# Reshaping a minibinder for pyruvate formate lyase-activating protein

The target is pyruvate formate lyase-activating protein. Its sequence is: MKISKKVVVVDENKCADCGFCREISVCKSIEGCIGCLACYYACPYEARVIKTRDIECDVIKIYVDGVKYEVPSRMSVKEALETIGITFNPPGSKGLTAPCGLGGCWACAVLIDGLLERSCITPVKDGMEIDLNVEEVVPLRIVHGPQPHRVGGKAPPWWQVDGINYVESAIWTAGCNLRCPQCQNYHVTYDNSSKPMTPLEAAEKLTECRIIYDTLGIAVSGGEPTLNRRWLIELFKNLRKMNPDTRLHLDSNGTILTEEYVDELVEAGCDNIGVEPKAGRLETYMKITGITDKEQARKFFENSWRILEYIVSN

The binding site has two main parts: a strand whose backbone is open to hydrogen bonding, and a neighboring surface of loops and helices rich in aromatic side chains.

The starting design is a 64-residue minibinder: DYLIESDYEPDPELEEAIRREFRRLGRNFGEIEVRYRGEDFLAFVLKDKDGDYLVFSVQRIRRR

Its first strand runs along target Q147 to R150, while its other strands cover target F20, P44, Y45, Y186 and H187. All structures here, and all judgments of whether an edit strengthens, weakens or preserves binding, are computed rather than measured. Each step is made on the best design so far and compared with it.

## N28F/L54S

What happens when a binder loop gains a ring and a strand trades leucine for serine?

N28F/L54S is predicted to be deleterious and is dropped. Binder N28 touches target C18, and F28 reaches A16 too, but S54 gives up leucine's contact with target Y45. The pose shifts, and binder Y2 loses its hold on target Q147. Uncovering Y45 may be costly, though the edits cannot be judged separately.

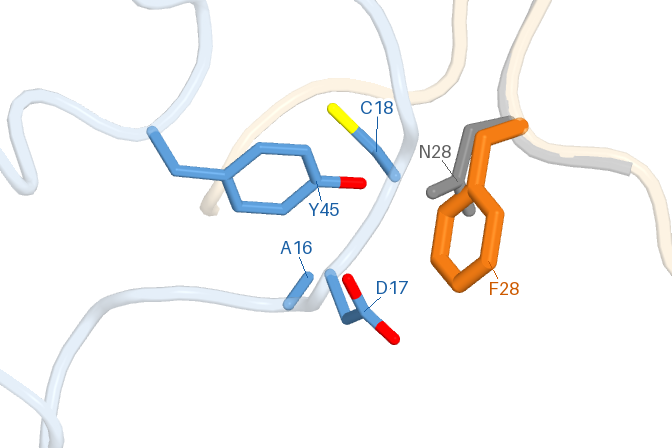
N28F near target A16, D17, C18 and Y45 (blue), with the old side chain gray, the new one orange and the old binder laid onto the new pose. Throughout, dashed lines are the polar contacts of just the one model drawn; the text goes by what most predictions agree on, which may be fewer bonds.

## L3I

Does it matter where the side chain branches at binder position 3?

Predicted binding is stronger with L3I, which is carried forward. Leucine lies against target P148, H149 and V167; of these, isoleucine keeps only P148. Branching near the backbone suits strands, so isoleucine may steady this one, but the contacts alone do not explain the gain.

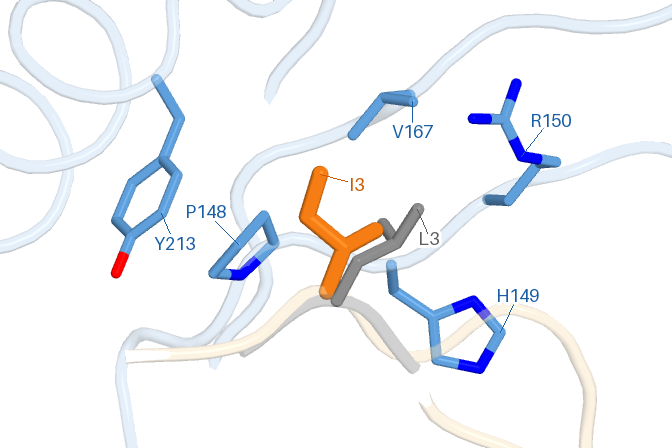
L3I with target P148, H149, R150, V167 and Y213.

## D7P

How does proline fare in the binder's first strand?

D7P weakens predicted binding and is set aside. The aspartate only grazes target H149 and K154, and proline makes no lasting contact. Proline lacks an amide hydrogen and restricts the backbone, so it may distort the strand.

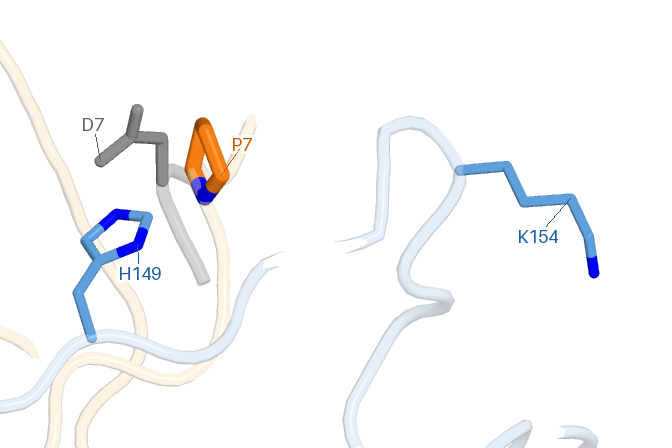
D7P beside target H149 and K154.

## E5Q

What follows from removing the charge at binder position 5?

E5Q is predicted to be deleterious, so E5 stays. Glutamate rests against target R150 and forms a salt bridge with it. Glutamine instead touches target Q147 and makes backbone hydrogen bonds with P148 and R150, while neighboring contacts rearrange. The salt bridge may help hold the strand in register.

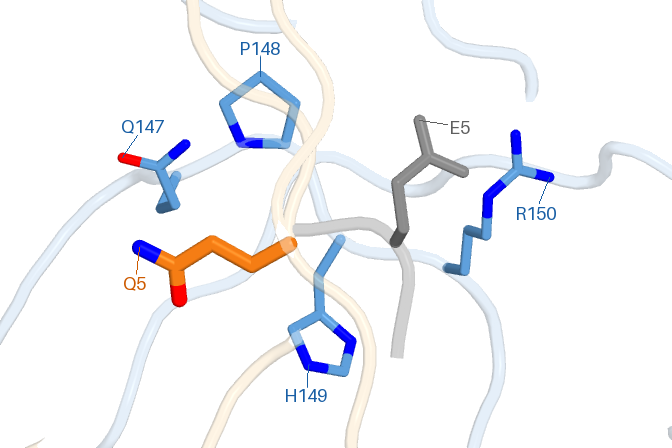
E5Q along target Q147, P148, H149 and R150.

## Y8E/L46M

What do glutamate at binder position 8 and methionine at 46 bring?

Y8E/L46M is predicted to be beneficial, and both edits join L3I. Position 8 has no stable target contact before or after. M46 keeps leucine's contacts with target C18, F20 and P44, and adds packing and a backbone hydrogen bond with Y45. Elsewhere, binder D7 gains a hydrogen bond to target H149, while binder S57 loses its bond to target Q184. Flexible methionine may fit this nonpolar patch better, but neither edit is tested alone.

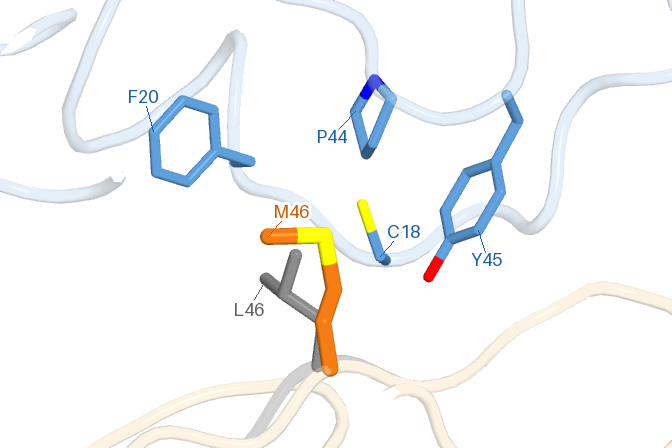
L46M among target C18, F20, P44 and Y45.

## D7P/L54M

What if proline at binder position 7 comes with methionine at 54?

Predicted binding is weaker with D7P/L54M, and the pair is dropped. Methionine meets target Y45 as leucine does, whereas proline forfeits the hydrogen bond to target H149. That makes proline the likelier cause.

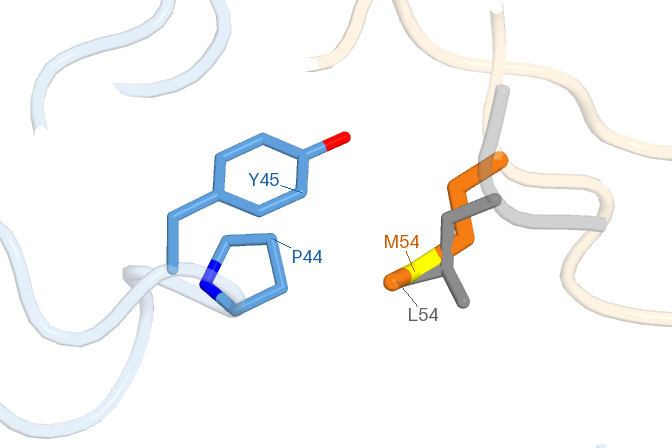
L54M, made together with D7P, near target P44 and Y45.

## L54M

What does that methionine do by itself?

L54M is predicted to be neutral, and L54 stays. Either side chain leans on target Y45, suggesting that this spot accepts nonpolar residues of similar size. The result also points to proline as the liability in the previous step.

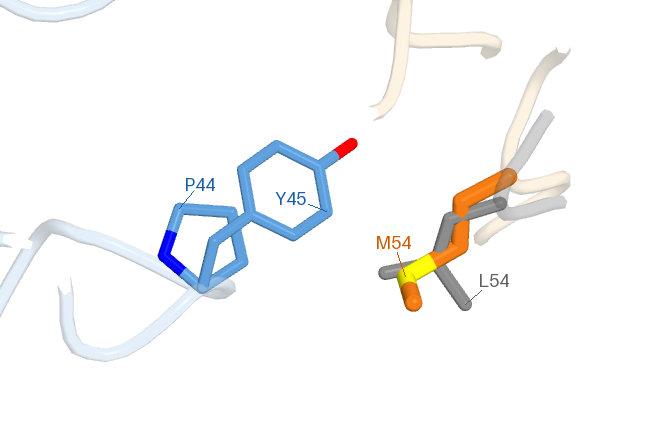
L54M beside target P44 and Y45.

## Y2G/K47E

How does the binder respond to losing a ring and reversing a charge?

Y2G/K47E is predicted to be strongly deleterious and is discarded. Beforehand, binder Y2 lies against target Q147 with a backbone hydrogen bond, and binder K47 has a backbone hydrogen bond to target Y45. The edited binder cannot be placed reliably, so its contacts are unknown. Glycine may loosen the strand, or glutamate may be repelled by target D17.

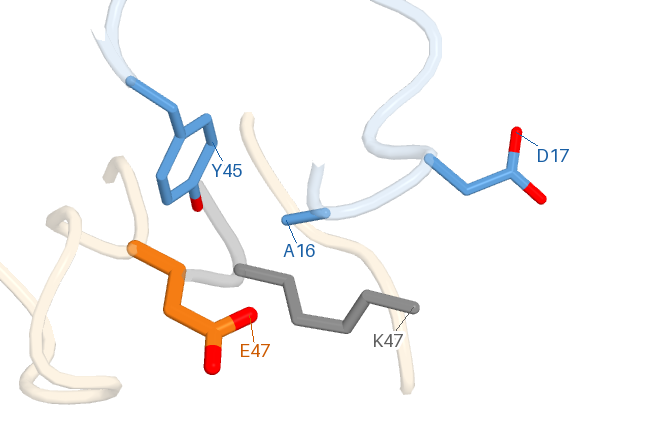
K47E with target A16, D17 and Y45.

## D7P/E39R

What comes of pairing proline at binder position 7 with arginine at 39?

Predicted binding is much weaker with D7P/E39R, and neither edit is kept. Position 39 has no persistent target contact in either form. The hydrogen bond to target H149 disappears, as do the links from binder F44, M46 and K49 to target F20, Y45 and K14, in M46's case its backbone hydrogen bond. The disturbance seems to spread, though this step cannot say from which edit.

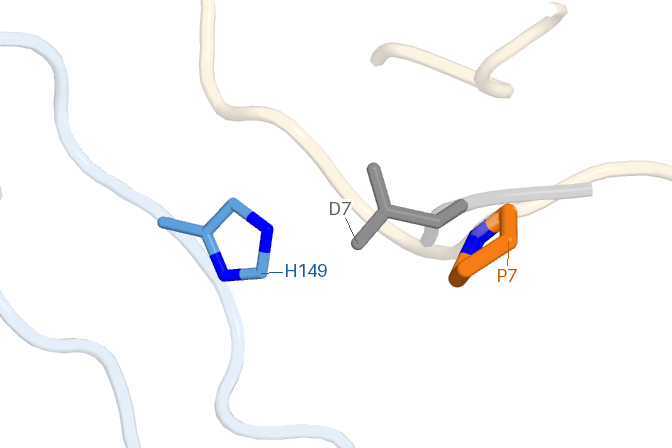
D7P, made together with E39R, near target H149.

## N28W

How does tryptophan fare in the binder loop facing target C18?

N28W is predicted to be highly deleterious, so asparagine stays. N28 sits against target C18, while the tryptophan variant has no trustworthy bound arrangement. Together with the step containing N28F, this suggests that the loop prefers a small polar residue.

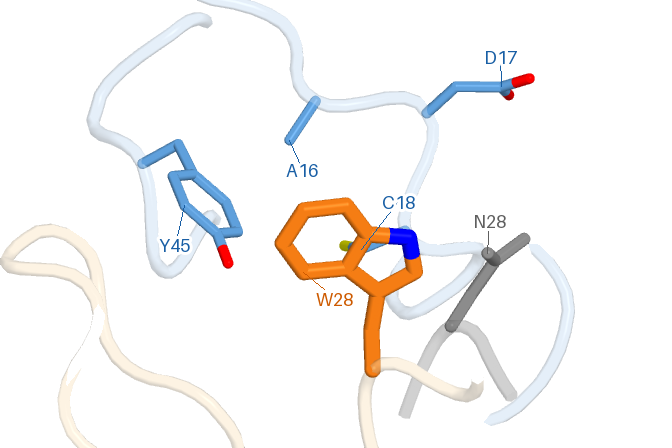
N28W with target A16, D17, C18 and Y45.

## D7P on the updated design

What does proline alone do with Y8E/L46M in place?

D7P makes predicted binding far weaker and is rejected. The hydrogen bond to target H149 is lost, and binder I4, F44 and F56 part from target W172, F20 and P44, respectively. Proline therefore suffices for a large loss without E39R, perhaps by bending the strand. The contacts leave unclear why the loss is smaller alongside L54M.

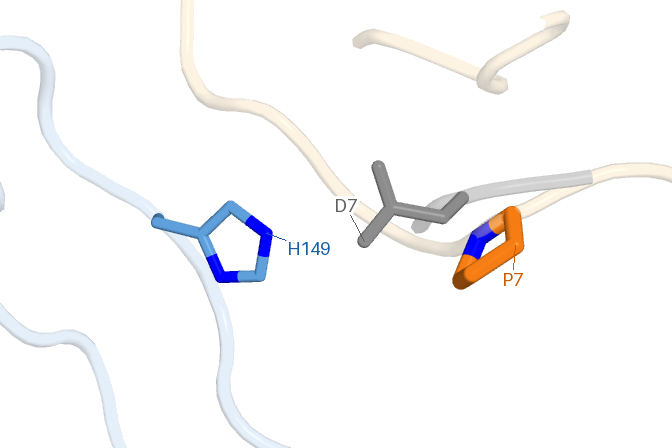
D7P beside target H149.

## N28M/F44T

What is the effect of methionine at binder position 28 and threonine at 44?

N28M/F44T is predicted to be strongly deleterious and is not kept. Originally binder N28 touches target C18, and binder F44 nestles against target F20 and H187. The variant's placement is too uncertain to read contacts from. Threonine probably cannot fill the ring's space, but replacing N28 could also account for the loss.

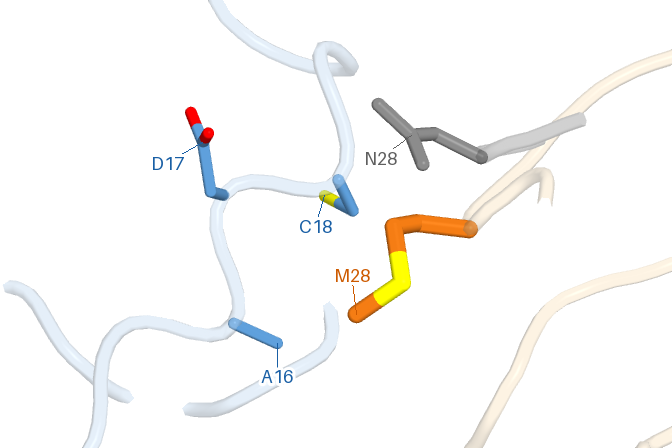
N28M near target A16, D17 and C18.

## D7P/I32V

How does proline at binder position 7 combine with a shorter side chain at 32?

Predicted binding is much weaker with D7P/I32V, and both edits are dropped. Neither residue at 32 steadily engages the target. The bond to target H149 goes, along with binder F44's contact with target F20. This resembles D7P alone, so little can be inferred about valine.

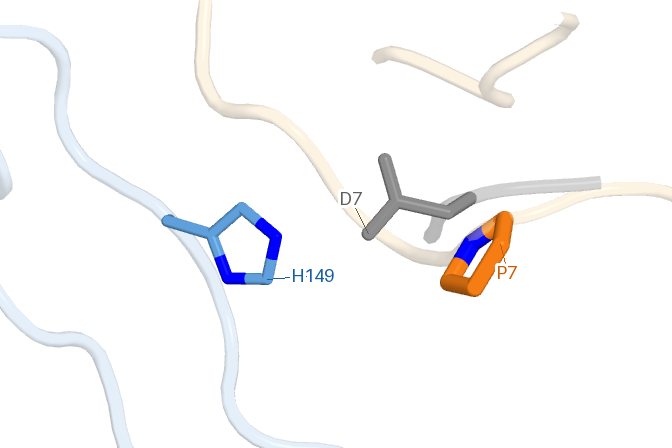
D7P, made together with I32V, near target H149.

## I3F/E8Y

What do aromatic rings at binder positions 3 and 8 change?

I3F/E8Y is predicted to be deleterious, so I3 and E8 stay. In the best design so far, I3 touches target P148 and Y213, whereas F3 keeps only P148. Position 8 still has no stable partner, and binder D7 loses its bond to target H149. The ring at 3 may fit less well, though restoring Y8 could also contribute.

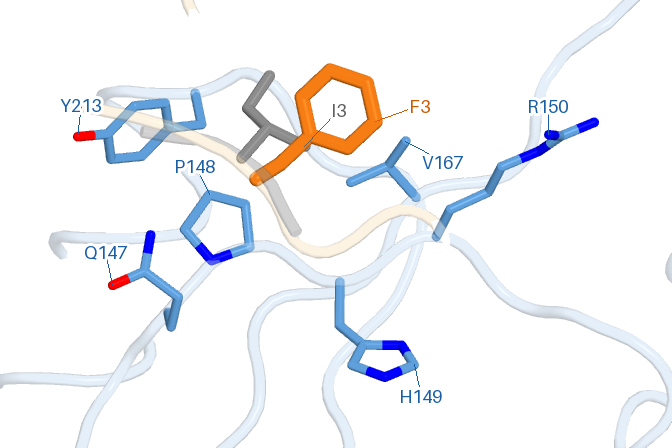
I3F with target Q147, P148, H149, R150, V167 and Y213.

## The resulting design: L3I/Y8E/L46M

The best design overall carries L3I/Y8E/L46M: DYIIESDEEPDPELEEAIRREFRRLGRNFGEIEVRYRGEDFLAFVMKDKDGDYLVFSVQRIRRR

Its predicted binding is much stronger than the starting design's, and its interface is modelled with confidence.

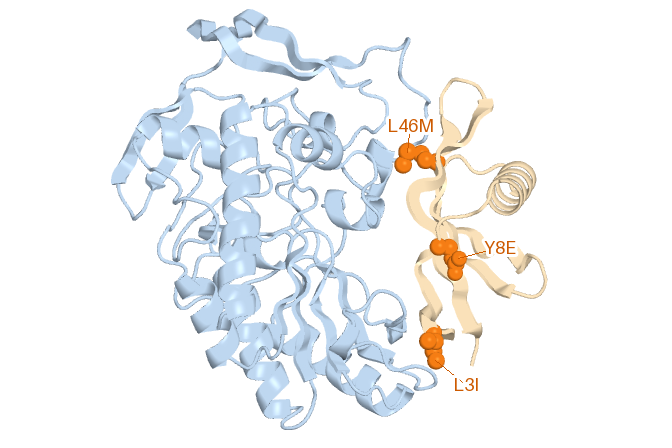
The whole final complex, with the target pale blue, the binder pale orange and the side chains changed by L3I/Y8E/L46M as orange spheres.

## What does this target want from a binder?

The predictions favor a regular first strand, with binder I4 pairing its backbone with target P148 and R150. Along it, they favor isoleucine at 3 against target P148, glutamate at 5 for target R150, and aspartate at 7 for target H149.

Across the aromatic surface, the favored design uses large nonpolar side chains. Binder F29 and F44 meet target F20, binder M46 spans target C18, F20, P44 and Y45, and binder F56 meets target P44 and Y186. Leucine or methionine serves at binder position 54, and asparagine remains preferred at 28.

The predictions argue against proline at 7, removing the charge at 5, and tryptophan at 28. Y2G, K47E, F44T, L54S, I3F and the other replacements tried for N28 also deserve caution, although each appears only as half of a pair.